Student: A glutamate on a helix sits in the middle of this site on a NIPSNAP domain-containing protein. The target sequence is: MITCFIRYEIDPFKKDAFAEYARAWGQVIPRNGVDLIGYFAPHEGSATTAYGVYNIESLAAYEAYRTRLAADPLGQANFDFARRERLFVKEDRVFLKNVSLPHGPKVAP

The binder is an antibody Fv that starts as: VH: QVQLVESGGGVVQPGRSLRLSCAASGFPFSWMAMHWVRQAPGKGLEWVAVIFDDGRTKYSVDSVKGRFTISRDNSKNTLFLQMNSLRAEDTAVYYCAKIGNGYEAPNALAVWGQGTTVTVSS VL: QSVLTQPPSVSAAPGQKVTISCSGSSSNLEKAEFSWYQQLPGTAPKLLIYDNNKRPSGIPDRFSGSKSGTSTTLGITGLQTGDEADYYCGTYDDDTDHWVFGGGTKLTVL

The two are predicted to dock like this:
Amino acid sequence: MITCFIRYEIDPFKKDAFAEYARAWGQVIPRNGVDLIGYFAPHEGSATTAYGVYNIESLAAYEAYRTRLAADPLGQANFDFARRERLFVKEDRVFLKNVSLPHGPKVAP
Amino acid sequence: QVQLVESGGGVVQPGRSLRLSCAASGFPFSWMAMHWVRQAPGKGLEWVAVIFDDGRTKYSVDSVKGRFTISRDNSKNTLFLQMNSLRAEDTAVYYCAKIGNGYEAPNALAVWGQGTTVTVSS
Amino acid sequence: QSVLTQPPSVSAAPGQKVTISCSGSSSNLEKAEFSWYQQLPGTAPKLLIYDNNKRPSGIPDRFSGSKSGTSTTLGITGLQTGDEADYYCGTYDDDTDHWVFGGGTKLTVL
Repeated sequence: MITCFIRYEIDPFKKDAFAEYARAWGQVIPRNGVDLIGYFAPHEGSATTAYGVYNIESLAAYEAYRTRLAADPLGQANFDFARRERLFVKEDRVFLKNVSLPHGPKVAP
Repeated sequence: QVQLVESGGGVVQPGRSLRLSCAASGFPFSWMAMHWVRQAPGKGLEWVAVIFDDGRTKYSVDSVKGRFTISRDNSKNTLFLQMNSLRAEDTAVYYCAKIGNGYEAPNALAVWGQGTTVTVSS
Repeated sequence: QSVLTQPPSVSAAPGQKVTISCSGSSSNLEKAEFSWYQQLPGTAPKLLIYDNNKRPSGIPDRFSGSKSGTSTTLGITGLQTGDEADYYCGTYDDDTDHWVFGGGTKLTVL
């Protein structure tokens, strides 16, 4: 089990578009077999930093997940939406191990 | 139609460099991890490296670490393998490959190019 | 590092059945999804079996796969001379984040 953290720098004038993007992933990601923890928009502090966070079994599972997502019309549409809107200035992804859960209890989406 | 076409192979002396390219078409390249697999003459298949869609998450077999760098240009649908400090044991046919789509063969290297030949000899 | 061991060669007569074994060295392969590849002389590998026992579109049902523990077996029935090729098993190794292949098996149809 590994956790993917996607850190976004969003256009500060497009926070509503980010929320729509995130709600679409809230539906699409779980139906493609991934444990979505959530999408997190700026609240206090940075006006532009946002996160998407999910669990996945391995990098092989991540590779397989990407193929399912690419074949999902709603996944394709949401990727195209973010590109057309020029929603992100920057996107960084890191895969981390959760070291605080020694036997890895399942976390509900 | 999904296609992968390798190029850039050749005959080089030990210690020299080559850059291989893989032109991809017929699928959403920027979504997919891409792989290099090689085969020495008369030998079996050896997985070499993978690069994920972000262009930063990369893994390679230990024998090429520090010498080979996998990279990609998503705007041109092209995968690269920069091979430095080449050795005789790097002589092989080099294939680019990817797993199948999300409904067929997602846990197997389902799509292969024709290969490009690298020969390292003095 | 996980090792996949295959016999170097097998042979059978046209119309007969052959099996090709692939034995995994590491217990982490108990969860593995094995794949099988055919390589005809002078060509790139071609996927025959994925997820231990599934066939991609266009692969005839005389090719079959199975898994037992950390090992996998390719079955070929109704052998044809066009089946003469090298056959490789492969899997993703979660411990190394690497793909690994067996050493290959040369099938001869006599």

What meets that glutamate?

Tutor: Target E63 takes a hydrogen bond from heavy H35 and lies against heavy A33 and I99. Heavy and light always mean the binder's chains, each numbered sequentially. Every structure and binding effect here is a computational prediction, with no experimental measurement behind it.

Student: The first step is heavy A33S/R56S/P106I. The alanine touches target E63, the arginine bonds to D92 and the backbone of E91, and the proline rests on A64. Is this variant predicted to be a weaker or stronger partner?

Tutor: Much weaker, it appears, so the start remains the running best. No reliable binding arrangement emerges, and the blame cannot be assigned to any single replacement.

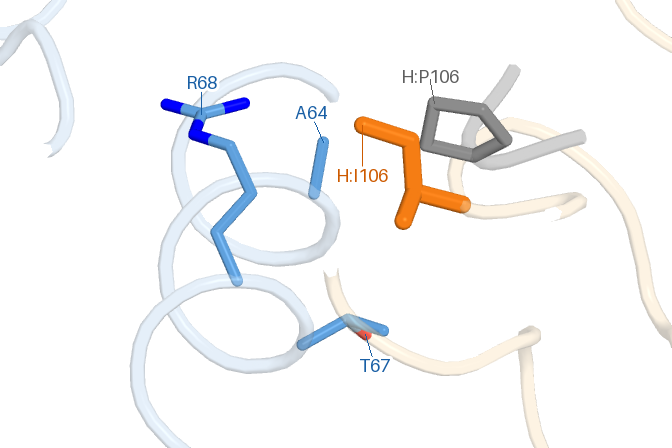
Heavy P106I is shown with the old side chain gray, the new one orange, and target A64, T67 and R68 blue. Here and below, any dashes link polar atoms that lie close in one sampled model; the text goes by what most predictions agree on, which may be fewer bonds.

Student: Light W99, in CDR-L3, has no consistent contact with the target. With light W99R, is predicted binding tightened or loosened?

Tutor: Tightened, by the look of it, and this becomes the running best. The arginine forms a salt bridge with target E63, although heavy Y103 leaves target A71. A positive partner probably offsets the cost of enclosing the glutamate's charge in an interface.

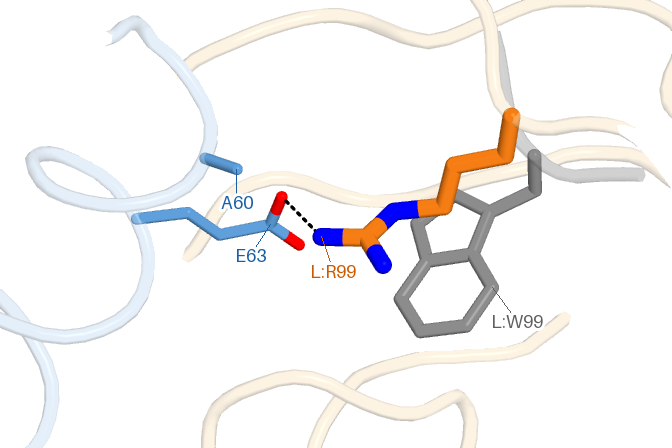
Light W99R is shown with target A60 and E63.

Student: Heavy F52, in CDR-H2, lies against target L59, Y62 and E63. If you tried heavy F52Y, what would you anticipate for binding?

Tutor: A steep predicted decline, so phenylalanine stays. The variant has no dependable placement on the target. Tyrosine adds only a hydroxyl, which suggests that this spot lacks either room or a hydrogen-bond partner for it.

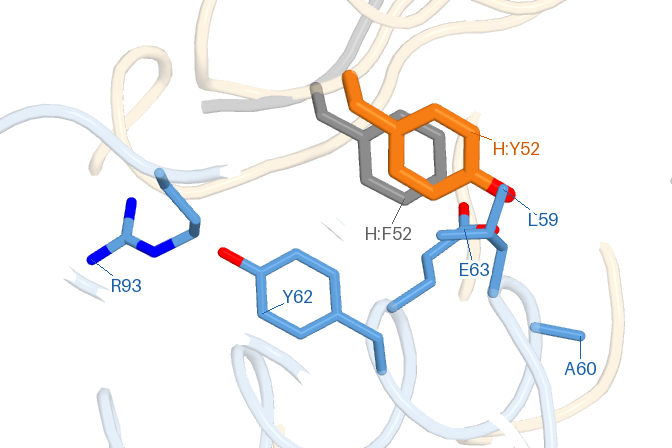
Heavy F52Y is shown with target L59, A60, Y62, E63 and R93.

Student: Heavy R56, in the same loop, forms a salt bridge with target D92. Does heavy R56Y disrupt the association?

Tutor: No, association is predicted to improve, and the replacement is kept. The tyrosine hydrogen-bonds to the backbone of target R93. Heavy Y103 regains target A71, while heavy D53 loses its hydrogen bond to target Y62. A neutral side chain may sit more comfortably than arginine beside the positive R93.

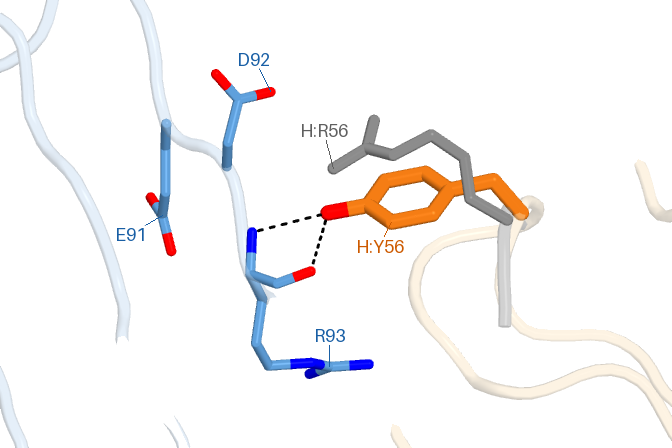
Heavy R56Y is shown with target E91, D92 and R93.

Student: Heavy M32, in CDR-H1, rests on target T67. Which better describes heavy M32F: a stronger binder than the running best, or a weaker one?

Tutor: A weaker one in the predictions, so it is dropped. The ring still touches T67, so the contacts do not explain the decline. Flexible methionine may simply follow the helix surface better.

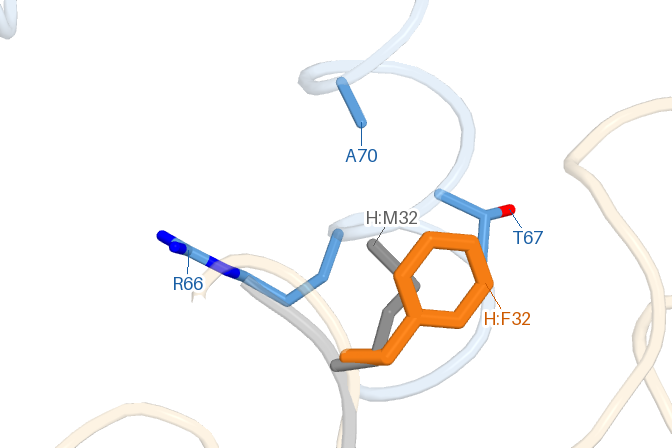
Heavy M32F is shown with target R66, T67 and A70.

Student: Heavy M32W puts tryptophan in place of that methionine on target T67. Is the expected result a weaker or stronger partner?

Tutor: Far weaker, it appears, and methionine stays. The T67 contact survives and light Y92 reaches target L59, but heavy W31 loses its backbone hydrogen bond to target R66 and its packing against L69 and F79. A bulky ring here seems to dislodge its neighbour.

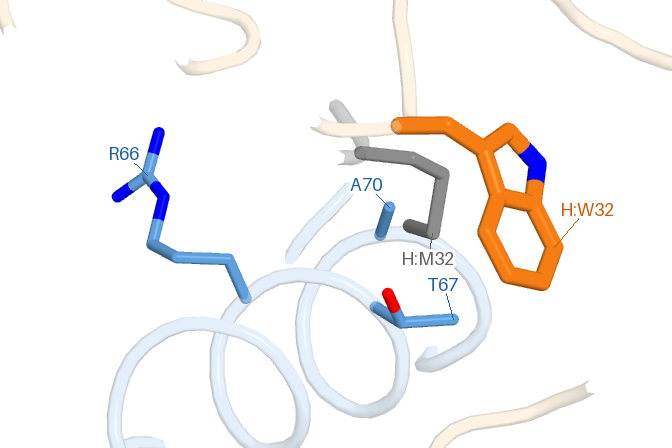
Heavy M32W is shown with target R66, T67 and A70.

Student: Heavy Y56 bonds to the backbone of target R93. In CDR-H3, heavy I99 touches target E63, A64 and T67, and the backbone of heavy G102 bonds to T67. Does heavy Y56H/I99L/G102F tighten or loosen modelled binding?

Tutor: It loosens it greatly, by the look of it, and none of these is kept. No trustworthy complex emerges. Altered branching or the loss of a flexible glycine could distort CDR-H3, but neither is separated from the histidine's effect.

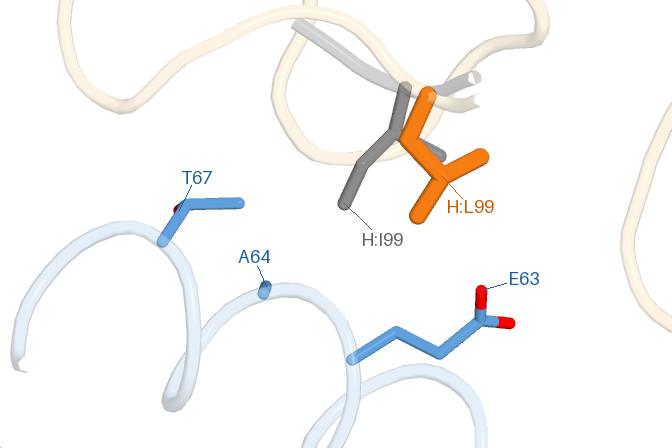
Heavy I99L is shown with target E63, A64 and T67.

Student: Light R99 pairs with target E63. What would you anticipate from restoring tryptophan with light R99W?

Tutor: A large decline in computed binding, so arginine stays. The tryptophan finds no lasting contact, and heavy D54 loses its packing and salt bridge with target R93, although heavy D53 regains its bond to target Y62. The charge pair at E63 may therefore help seat more distant parts of the interface.

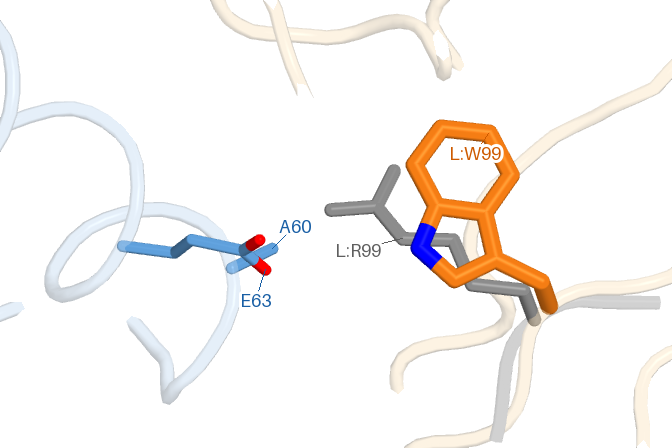
Light R99W is shown with target A60 and E63.

Student: Heavy G100, in CDR-H3, only grazes target T67. Does heavy G100R disrupt the association?

Tutor: Yes, association is predicted to suffer, and glycine remains. The arginine also just brushes T67, while heavy Y103 gains contact with target R68. The contacts offer no clear cause, though the loop may need glycine's backbone freedom.

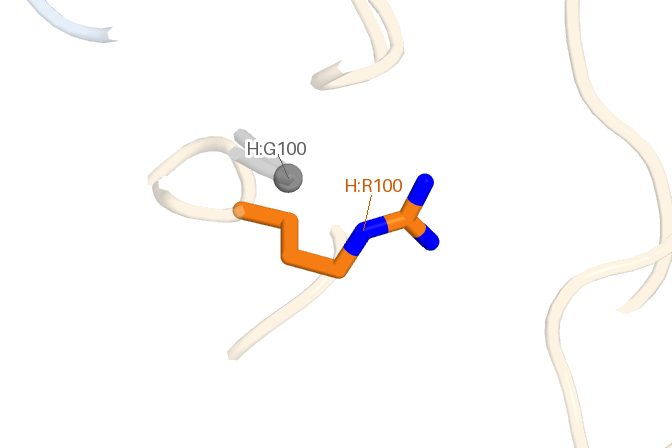
Heavy G100R is shown, with no target residue near enough to draw.

Student: Heavy W31 touches target R66, L69, A70, Q76 and F79, and its backbone bonds to R66. Heavy A33 touches target E63, and heavy D53 forms salt bridges with target R66 and R93. Is heavy W31F/A33S/D53Q a stronger binder than the running best, or a weaker one?

Tutor: A stronger binder, as modelled, and all these replacements carry forward. Heavy F31 keeps the backbone bond and touches target A70 and F79. Heavy S33 adds a hydrogen bond to target E63. Heavy Q53 gives up the salt bridges, but stays against target R66 and hydrogen-bonds to Y62. Elsewhere, heavy F52 reaches target F95, and heavy D54 loses its packing against target R93 while keeping the salt bridge.

Satisfying E63 more fully is a plausible benefit, but no replacement can take the credit alone. Heavy A33S also appears in the poorly faring first step, so its company matters.

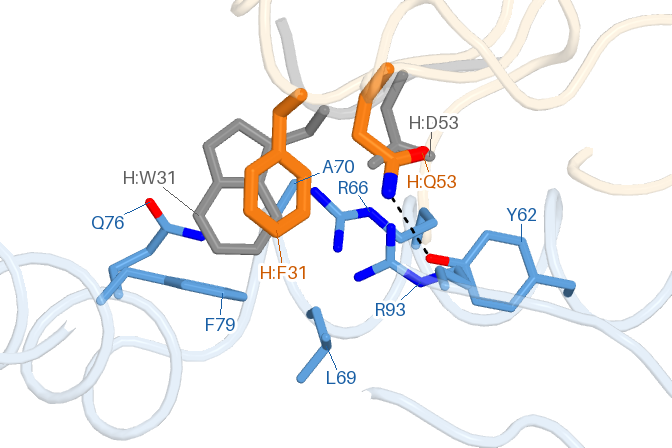
Heavy W31F/D53Q is shown with target Y62, R66, L69, A70, Q76, F79 and R93.

Student: Heavy I99 now lies against target E63 and T67. With heavy I99K, is binding expected to tighten or loosen?

Tutor: To loosen sharply, so isoleucine stays. The variant cannot be placed with any certainty. Lysine beside a glutamate sounds attractive, but light R99 already supplies positive charge there, and this position probably needs a nonpolar shape against the helix.

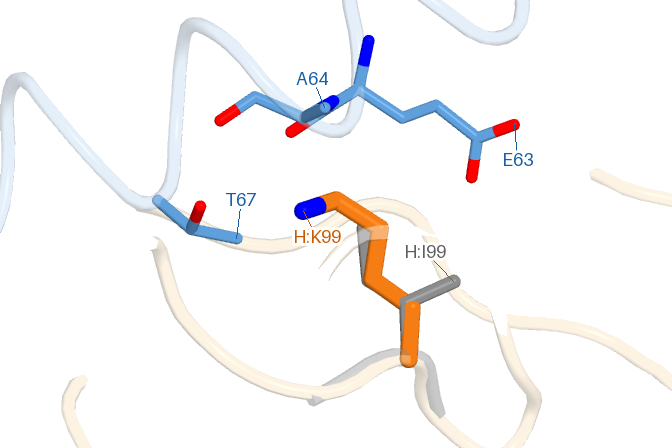
Heavy I99K is laid onto the earlier design's pose, beside target E63, A64 and T67.

Student: What would you anticipate from heavy I99V, which shortens that same side chain over target E63 and T67?

Tutor: A predicted decline, milder than with lysine, and it is not kept. Valine touches E63 but no longer T67. Heavy F52 also loses target L59 and F95, and light Y92 loses target S58. Isoleucine's extra carbon seems to provide reach that steadies the surrounding packing.

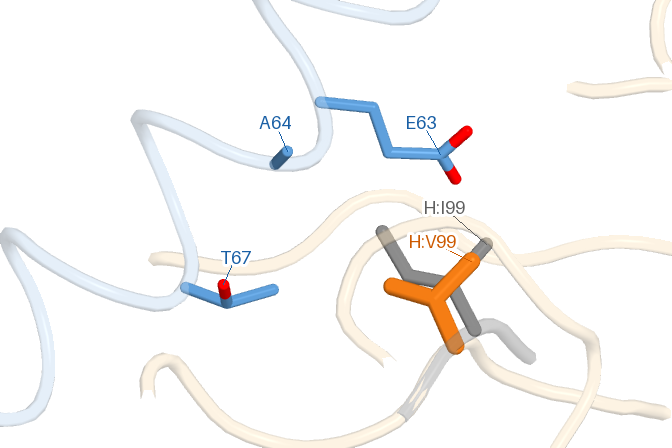
Heavy I99V is shown with target E63, A64 and T67.

Student: Heavy H35, in CDR-H1, hydrogen-bonds to target E63. Does heavy H35D disrupt the association?

Tutor: Yes, severely, according to the prediction, so histidine stays. No convincing bound arrangement remains. Aspartate likely removes a hydrogen-bond donor and sets a repelling negative charge beside the glutamate.

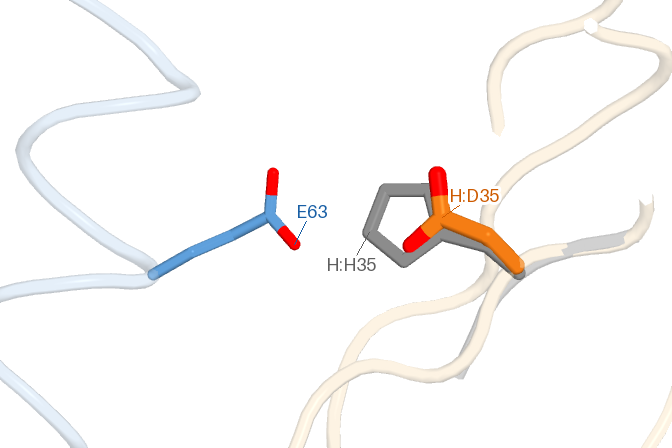
Heavy H35D is laid onto the earlier design's pose, beside target E63.

Student: Heavy D54, in CDR-H2, forms a salt bridge with target R93. Which describes heavy D54G: stronger than the running best, or weaker?

Tutor: Much weaker, as computed, so aspartate is retained. Glycine makes no stable contact, heavy Y56 loses its hydrogen bond and packing with R93, and heavy T57 comes off target F95. The salt bridge probably holds this stretch against the target's strand, and glycine may also make the loop too mobile.

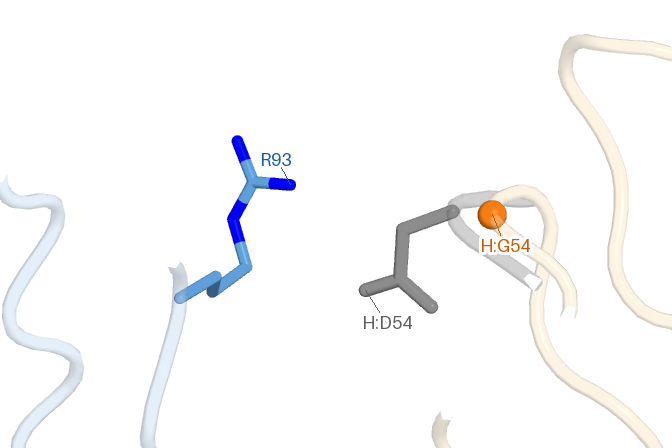
Heavy D54G is shown with target R93.

Student: Heavy F31 touches target A70 and F79 and bonds through its backbone to R66. Light Y92 rests on target S58 and A60, and light R99 pairs with target E63. Is heavy F31H with light Y92G/R99K predicted to be a weaker or stronger partner?

Tutor: Far weaker, it appears, and the running best stands. The complex is too uncertain to read contacts from. A more polar ring, a deleted ring and a shorter positive side chain could each contribute, but their effects cannot be separated.

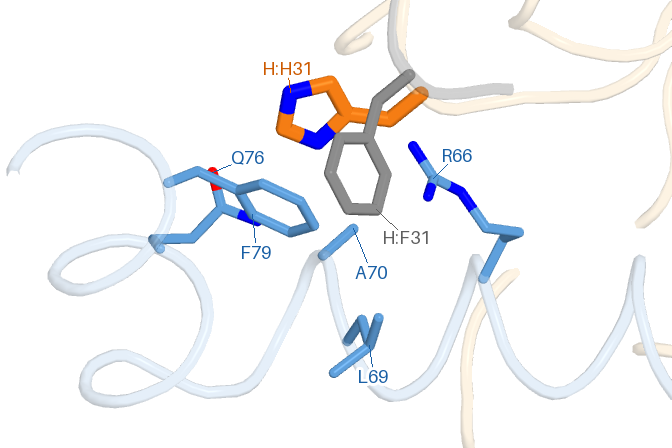
Heavy F31H is laid onto the earlier design's pose, beside target R66, L69, A70, Q76 and F79.

Student: Which design is best overall?

Tutor: The one carrying heavy W31F/A33S/D53Q/R56Y and light W99R. It is predicted to bind far better than the start, with a confidently modelled interface. Its sequence is: VH: QVQLVESGGGVVQPGRSLRLSCAASGFPFSFMSMHWVRQAPGKGLEWVAVIFQDGYTKYSVDSVKGRFTISRDNSKNTLFLQMNSLRAEDTAVYYCAKIGNGYEAPNALAVWGQGTTVTVSS VL: QSVLTQPPSVSAAPGQKVTISCSGSSSNLEKAEFSWYQQLPGTAPKLLIYDNNKRPSGIPDRFSGSKSGTSTTLGITGLQTGDEADYYCGTYDDDTDHRVFGGGTKLTVL

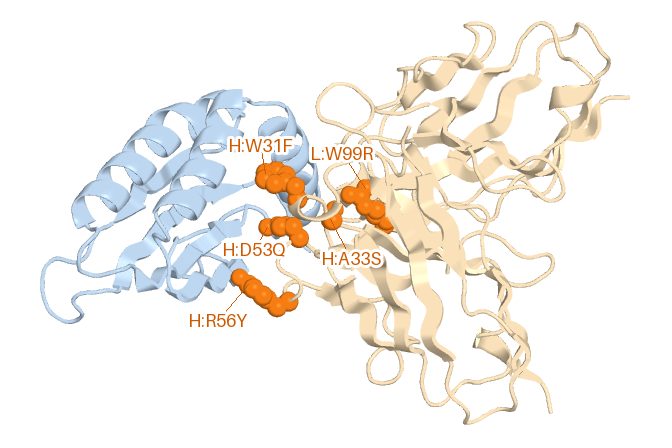
The whole final complex is shown with the target pale blue, the binder pale orange, and side chains that differ from the start as orange spheres.

Student: So what does this target want from a binder?

Tutor: The predictions favor surrounding target E63 with a positive charge and hydrogen-bond donors: light R99, heavy H35 and possibly heavy S33. Along that helix they favor closely fitted nonpolar side chains, with heavy F52 against target L59 and Y62, and heavy I99 and M32 against target T67. At target R93, they favor the negative heavy D54 alongside the neutral, aromatic heavy Y56. Heavy F31, S33 and Q53 are supported only as a set.

They disfavor an acid at heavy 35, a charged or shorter side chain at heavy 99, an added hydroxyl at heavy 52, aromatic bulk at heavy 32 and arginine at heavy 100. They also weigh strongly against giving up the salt bridges from light R99 and heavy D54.